User: The target is the TipAS antibiotic-recognition domain-containing protein from Eubacteriales.

Target sequence: MSDTEKFEAFKHKIVWENEARYGAEVRAKYGDGQADAANAAVLAMTEADYERFEALKDEVQRALEDAVRAGDDPKGPPGERIVRLHKTWLGMTWRDYTAQAHRALAAGYTADERFTAYYDRKLAGCAQFLCDAVQYWAR

Starting minibinder: MTEEEEEEELEALKSLLESLEKFAEALADTGGDPSILSAIYAMIIFIKFEIRELEERIERRRRRRR

Structure prediction before any mutation:
């Protein structure tokens, strides 16, 4: 099976699993149309989109580590760059972006230990830096 | 990336996945913004794919070294 065929098969499998786990509650709360649109958006992404998704996620992490290591200000140019990258990463799947929702998501990075542990895995302070930068720059 | 670095990244990705799944369940339960829920679902899918690819890479390296 080619890499493209593996990606398409995995993508369909995971969409089906998410539907089985979350679908009934999502459909009851938001209607079938929203759930179908979310699934369709995921199914429309190509392997190239996935590669870009991974690259952006990694670039955000590297930029955070560099900024925290340097003692940079989250309200300064490094924070602005990081928020642009993070917004671009989210925007690969998030069609109706709002700065308010972006700030709400980022608030979880310091409120949930597991989000914090992810961003801080190589250098403490990355989750806090990202949260502070998003709170200031997401507009 | 060294094998040790790959194993550390794998552990980190699994932690991120668990957090995203918990966040998605909370949004679904509380009637949160549907557009962010869709974005979280897509992130979950791609993180699961990244985990699978990294697990396969680690297993291939172990077979070559034995």
């Amino acid at each position: 099976m080619s890499d493209t065929e593996k990606f398409e098969a995995f993508k369909h499998k995971i969409v089906w699993e998410n539907e089985a786990r979350y679908g009934a509650e999502v459909r009851a709360k938001y209607g079938d149309g929203q759930a179908d649109a979310a699934n369709a958006a995921v199914l429309a992404m190509t392997e190239a989109d996935y590669e870009r998704f991974e690259a952006l996620k990694d670039e955000v992490q590297r930029a955070l580590e560099d900024a925290v290591r340097a003692g940079d200000d989250p309200k300064g140019p490094p924070g602005e760059r990081i928020v642009r990258l993070h917004k671009t990463w989210l925007g690969m799947t998030w069609r109706d972006y709002t700065a308010q929702a972006h700030r709400a998501l980022a608030a979880g990075y310091t409120a949930d230990e597991r989000f914090t542990a992810y961003y801080d895995r190589k250098l403490a302070g990355c989750a806090q830096f990202l949260c502070d930068a998003v709170q200031y720059w997401a507009r | 990336m060294t094998e040790e670095e790959e194993e550390e990244e794998l552990e980190a990705l699994k932690s991120l996945l668990e957090s995203l799944e918990k966040f998605a369940e909370a949004l679904a339960d509380t009637g949160g913004d549907p557009s962010i829920l869709s974005a979280i679902y897509a992130m979950i899918i791609f993180i699961k794919f990244e985990i699978r690819e990294l697990e396969e890479r680690i297993e291939r390296r172990r077979r070559r070294r034995r």

Expert: All structures and binding effects discussed here are computed predictions, not measurements.

User: What happens to the binder with aspartate in place of Glu21 and lysine in place of Phe46?

Expert: This candidate is predicted to be deleterious, and its pose is uncertain. Binder Glu21 originally pairs with target Arg21, while Phe46 rests against target Phe7, Met45, Tyr50 and Phe53. A charge probably suits that nonpolar patch poorly, though neither replacement is tested alone.

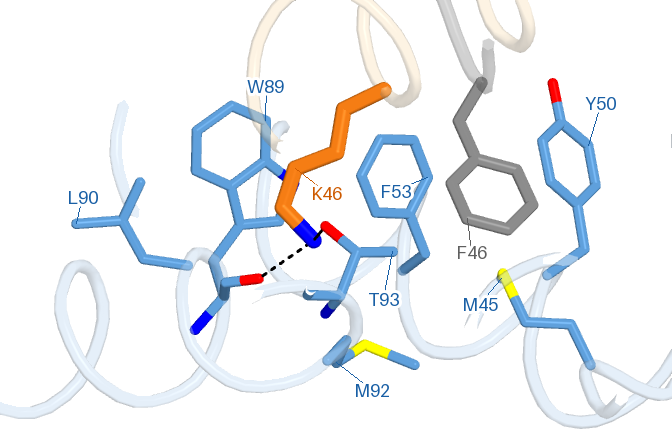
Lysine (orange) in place of binder Phe46 (gray), with target residues including Met45, Tyr50 and Phe53 in blue. Here and below, any dashes link polar atoms that lie close in one sampled model; the discussion ignores those that don't recur across predictions.

User: What about serine in place of Glu18, arginine in place of Glu21, isoleucine in place of Thr30 and glutamate in place of Met43?

Expert: The set is predicted to be deleterious, with no reliable placement. It removes the glutamates paired with target Arg114 and Arg21. It also puts a carboxylate where methionine meets target Phe53, Trp89 and Leu90, a likely costly place to bury charge.

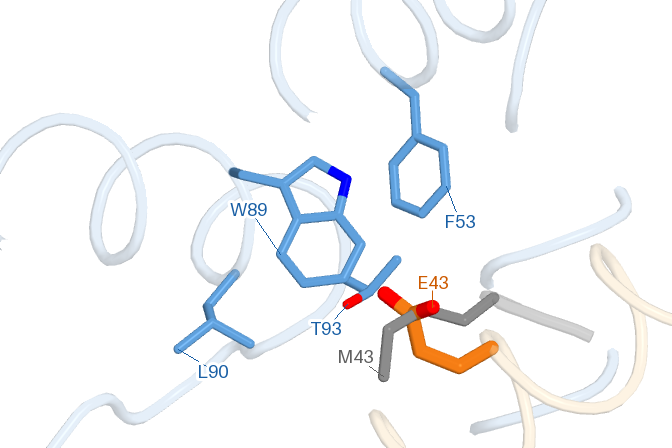
Glutamate in place of binder Met43, with target Phe53, Trp89, Leu90 and Thr93.

User: And methionine in place of Phe46, with glutamate in place of Arg52?

Expert: The pair is predicted to be beneficial and becomes the parent sequence, the basis for further replacements. In a shifted pose, flexible Met46 keeps most of the nonpolar patch, trading target Phe7 for Val42. Binder Glu52 still touches target Phe10 and adds Ile14 and a salt bridge to Lys13, despite nearby Glu17. Either replacement could be responsible.

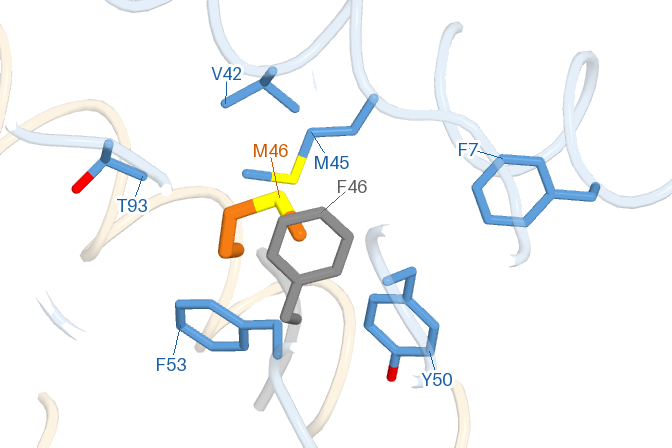
Methionine in place of binder Phe46, with target Val42, Met45, Tyr50 and Phe53.

User: How about glutamate in place of Lys22 and leucine in place of Ala42?

Expert: The prediction is strongly deleterious, without a dependable pose. Binder Lys22 only grazes target Asp112, but Ala42 sits against target Ala38 and Thr93, where leucine may not fit.

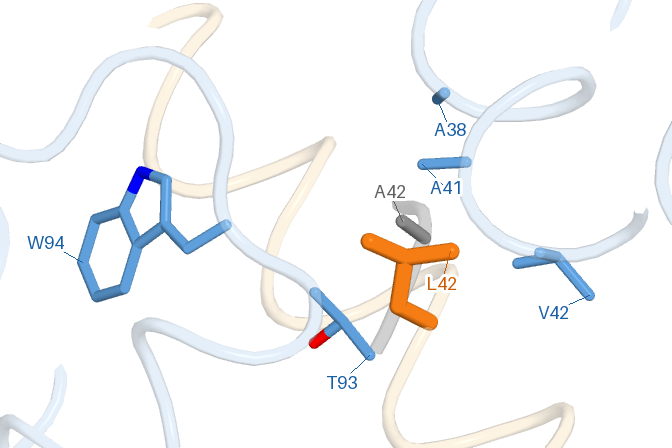
Leucine in place of binder Ala42, with target Ala38 and Thr93.

User: What about tryptophan in place of Asp29 and leucine in place of Ser38?

Expert: These too are predicted to be strongly deleterious, leaving the pose unresolved. Binder Asp29 has no consistent partner, whereas Ser38 lies against target Gln34. Extra bulk may keep the helices apart.

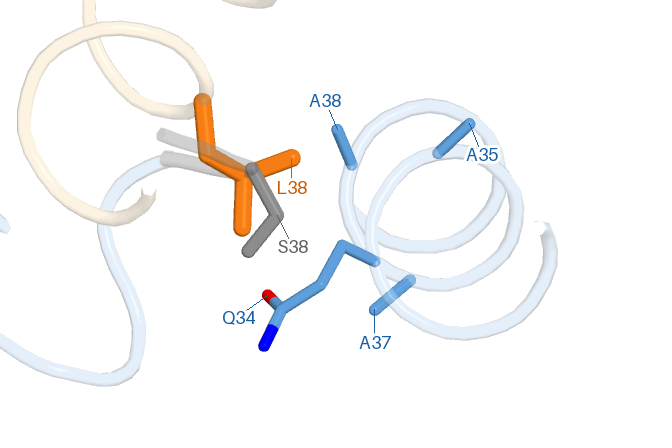
Leucine in place of binder Ser38, with target Gln34 and Ala38.

User: What does phenylalanine in place of Leu16 do?

Expert: It is predicted to be deleterious. The ring keeps target Phe115 and Tyr118 and reaches Trp89 and Tyr119. However, binder Ala12, Glu18 and Met43 lose contact with target Tyr118, Arg114 and Phe53, respectively, which may outweigh the local gain.

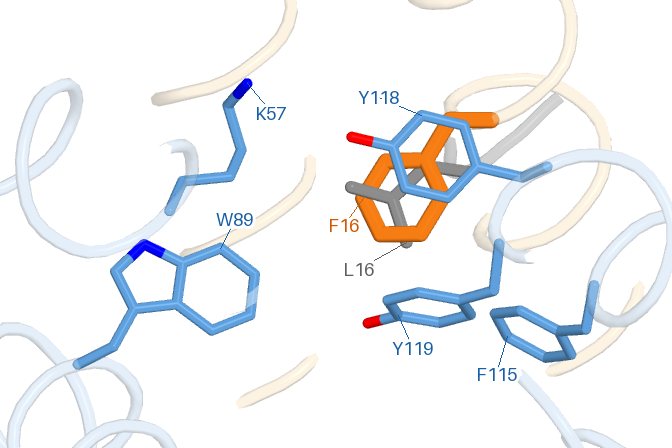
Phenylalanine in place of binder Leu16, with target Trp89, Phe115, Tyr118 and Tyr119.

User: What about methionine in place of Phe23, isoleucine in place of Leu37, valine in place of Ile45 and glutamate in place of Lys48?

Expert: Together they are predicted to be deleterious. Binder Met23 trades target Ala104 for Gly108 and Phe115, while Ile37 and Val45 retain target Tyr30 and Val42. Position 48 exchanges a hydrogen bond to target Asn18 for a salt bridge to Arg21. Binder Ala39 loses its backbone hydrogen bond to target Thr93, but no single cause stands out.

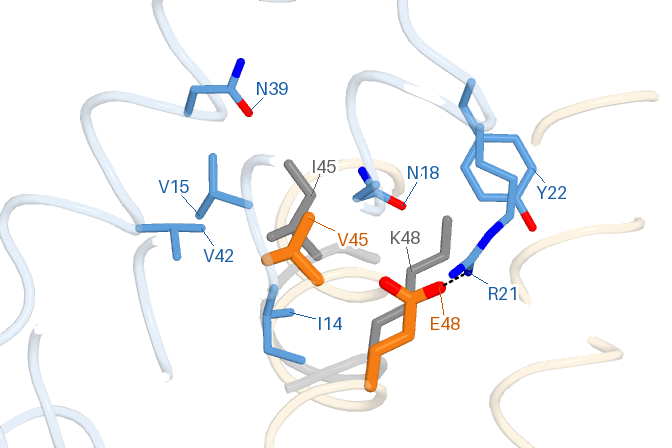
Valine in place of binder Ile45 and glutamate in place of Lys48, with target Asn18, Arg21 and Val42.

User: And glutamate in place of Lys48 alone?

Expert: This is predicted to be beneficial and joins the parent sequence. The glutamate only brushes target Asn18 and Tyr22, so the contacts do not explain the gain. The previous candidate's setback probably involves its other replacements.

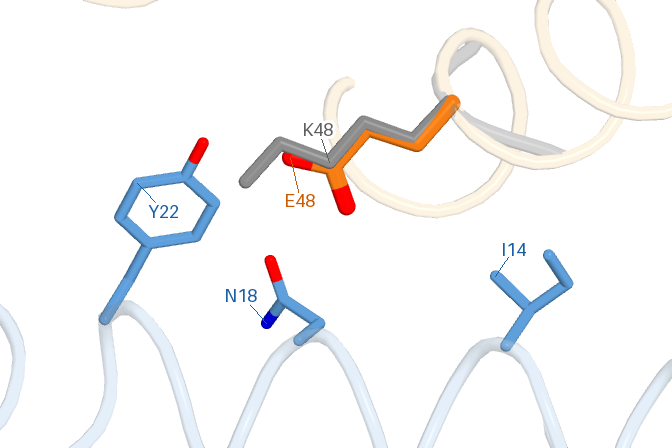
Glutamate in place of binder Lys48, with target Ile14, Asn18 and Tyr22.

User: How about lysine in place of Ser35, phenylalanine in place of Ser38, isoleucine in place of Met46 and asparagine in place of Glu50?

Expert: The combination is predicted to be strongly deleterious, with no trustworthy pose. It gives up binder Ser38's hydrogen bonds to the backbone of target Gln34 and Ala38, and Glu50's salt bridge to target Lys57. Branched isoleucine may also fit the nonpolar patch less well than methionine.

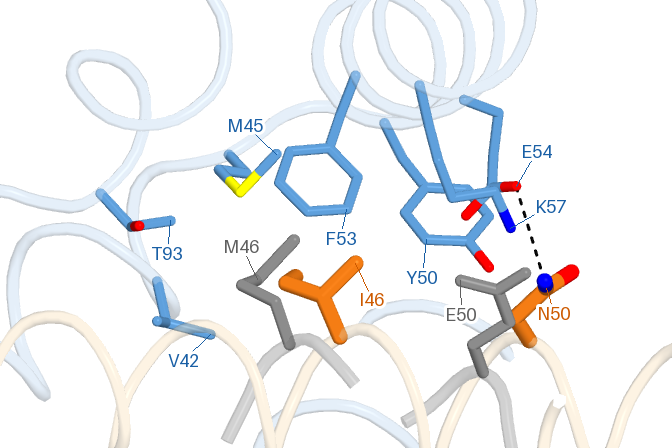
Isoleucine in place of binder Met46 and asparagine in place of Glu50, with target Tyr50, Phe53 and Lys57.

User: What about glutamine in place of Glu25 and lysine in place of Ala39?

Expert: A strongly deleterious effect is predicted. Position 25 loses its salt bridge to target Lys29. Binder Ala39 nestles against target Thr93 and Trp94, whereas lysine leaves Thr93 and reaches Asp96 and Ala101. Binder Ser35, Ile36 and Ala42 also lose contacts, suggesting that the long side chain unseats this stretch.

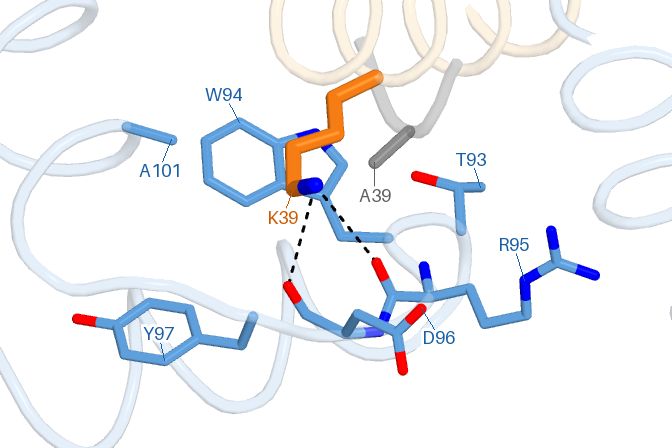
Lysine in place of binder Ala39, with target Thr93, Trp94, Asp96 and Ala101.

User: And lysine in place of Gly31?

Expert: It is predicted to be neutral and is not kept. Neither residue at this loop position consistently touches the target.

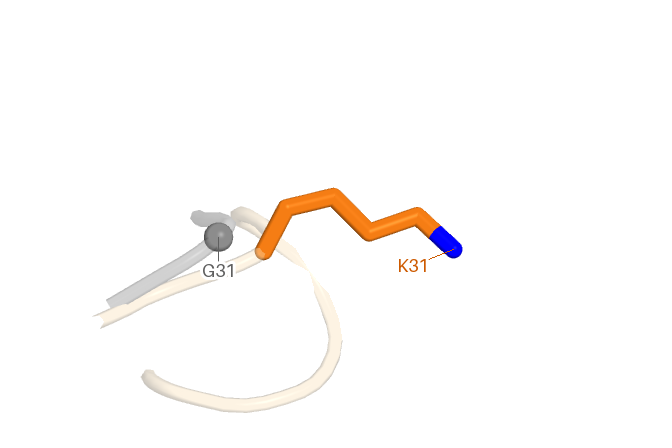
Lysine in place of binder Gly31, with no target residue near enough to draw.

User: What about glutamine in place of Glu18 and tyrosine in place of Phe23?

Expert: This candidate is predicted to be deleterious. Position 18 still meets target Arg114, while the ring at 23 keeps target Leu105 but loses Ala104. The added hydroxyl may be unwelcome on that nonpolar surface.

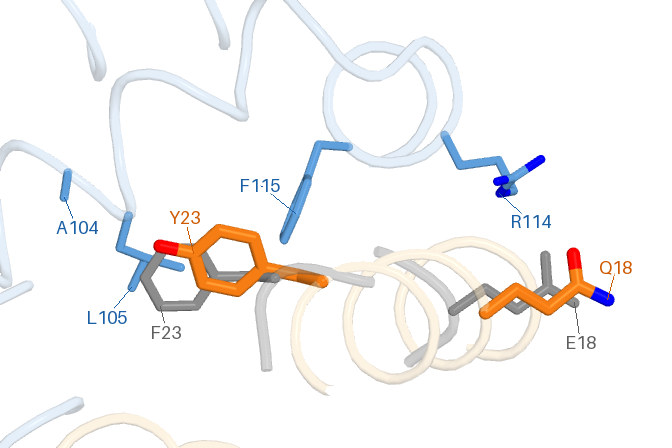
Tyrosine in place of binder Phe23 and glutamine in place of Glu18, with target Ala104, Leu105 and Arg114.

User: How about phenylalanine in place of Met46 and threonine in place of Glu53?

Expert: The pair is predicted to be strongly deleterious and cannot be placed reliably. In the parent sequence, Met46 occupies the nonpolar patch and Glu53 touches target Phe10 and hydrogen-bonds to Tyr50. The starting design accommodates Phe46, so the ring alone may not explain this.

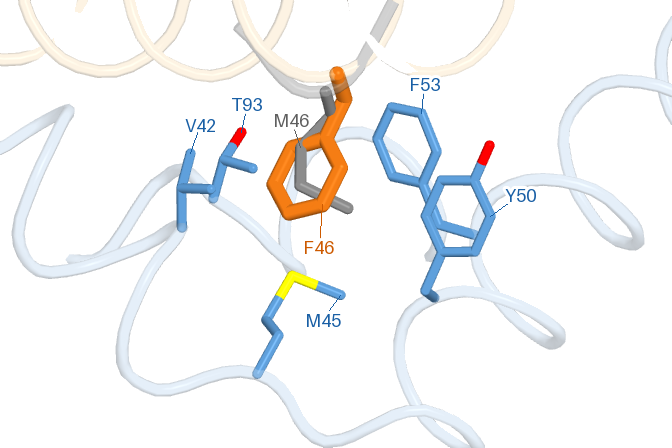
Phenylalanine in place of binder Met46, with target Val42, Met45, Tyr50 and Phe53.

User: And glutamine in place of Glu9, with lysine in place of Ser35?

Expert: These are predicted to be strongly beneficial, and both enter the parent sequence. Position 9 escapes the like charge of target Asp58 but loses its salt bridge to Arg121. Binder Lys35, like the serine, lies against target Asp96, now offering a complementary charge. Their contributions cannot be separated.

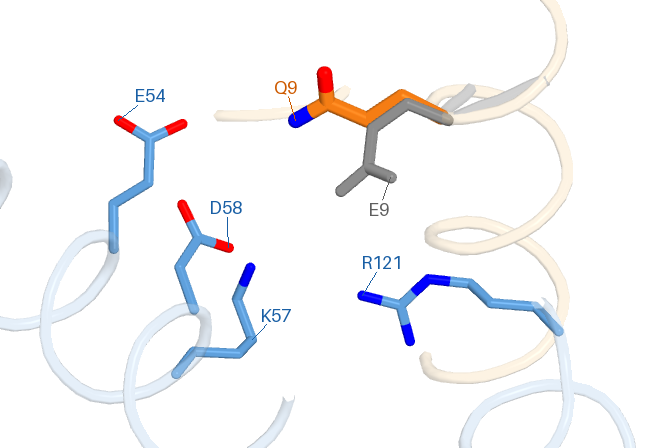
Glutamine in place of binder Glu9, with target Asp58 and Arg121.

User: What about leucine in place of both Ala24 and Ala39?

Expert: The result is predicted to be strongly deleterious. Position 24 moves from target Tyr30 to Tyr22 and Val26. Position 39 gains target Leu90 but loses its packing and backbone hydrogen bond with Thr93. As with lysine there, size may be the problem.

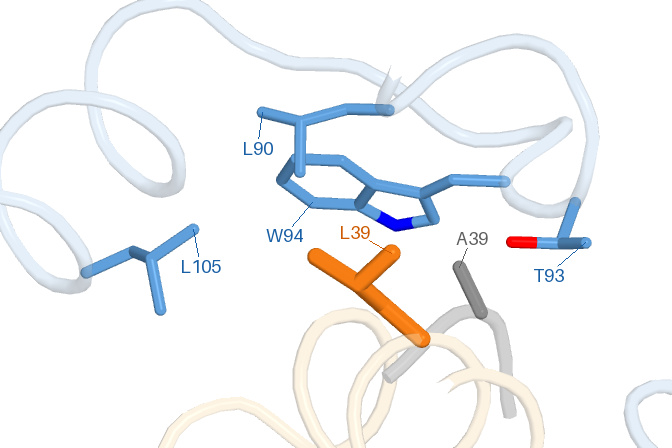
Leucine in place of binder Ala39, with target Leu90, Thr93 and Trp94.

User: How about glutamate in place of Gln9, phenylalanine in place of Leu16, alanine in place of Ser19 and glutamine in place of Glu21?

Expert: The set is predicted to be beneficial and becomes the parent sequence. Binder Glu9 again pairs with target Arg121 near Asp58, and Phe16 adds target Trp89 and Tyr119. Binder Ala19 keeps target Arg114 and Phe115, while Gln21 remains peripheral. Since Phe16 alone is unfavorable in an earlier parent sequence, either context changes its effect or its companions compensate.

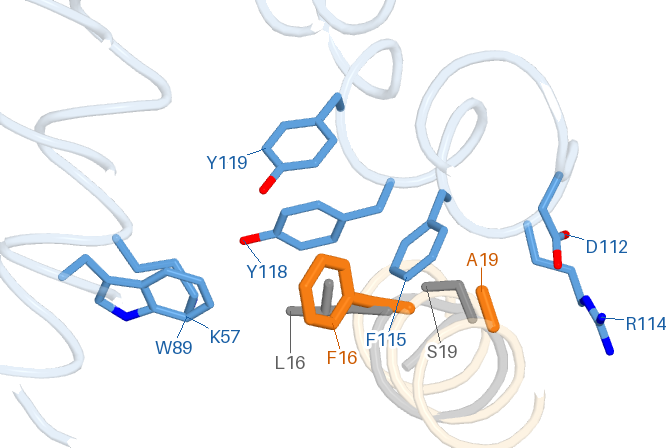
Phenylalanine in place of binder Leu16 and alanine in place of Ser19, with target Trp89, Arg114, Phe115 and Tyr119.

User: What does alanine in place of Leu20 do?

Expert: It is predicted to be strongly deleterious. Alanine still touches target Phe115, but binder Met43 loses target Leu90 and Trp94. Leucine's bulk probably supports the surrounding hydrophobic packing.

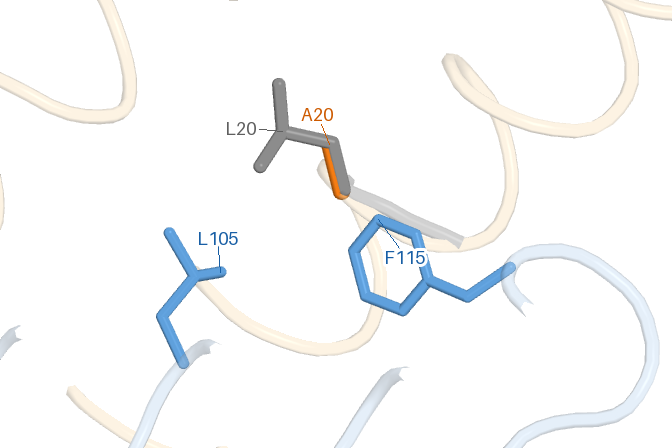
Alanine in place of binder Leu20, with target Leu105 and Phe115.

User: Which design comes out best, and what does this target want from a binder?

Expert: The best carries Phe16, Ala19, Gln21, Lys35, Met46, Glu48 and Glu52, and is predicted to bind far better than the start.

Final sequence: MTEEEEEEELEALKSFLEALQKFAEALADTGGDPKILSAIYAMIIMIEFEIEELEERIERRRRRRR

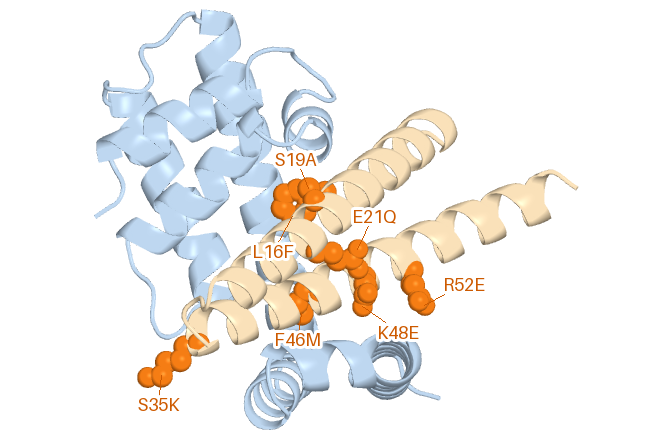
The final complex, with the target pale blue, the binder pale orange and side chains that differ from the start as orange spheres.

The predictions favor a hydrophobic center. On the binder's first helix, Phe16, Leu20 and Phe23 cover the target surface around Leu105, Phe115 and Tyr118. On the second, Met43 meets target Trp89, Leu90 and Trp94, while Met46 and the unvaried Phe49 cover the patch around target Tyr50. Small residues appear preferable at binder positions 38, 39 and 42, close against target Gln34, Ala38 and Thr93.

At the edges, the favored design pairs binder Lys35, Glu50 and Glu52 with target Asp96, Lys57 and Lys13, respectively, and has glutamate rather than lysine at 48. The predictions argue against shrinking binder Leu20, enlarging the small residues, or putting charge at 43 or 46, although the latter two cautions rest on combined replacements.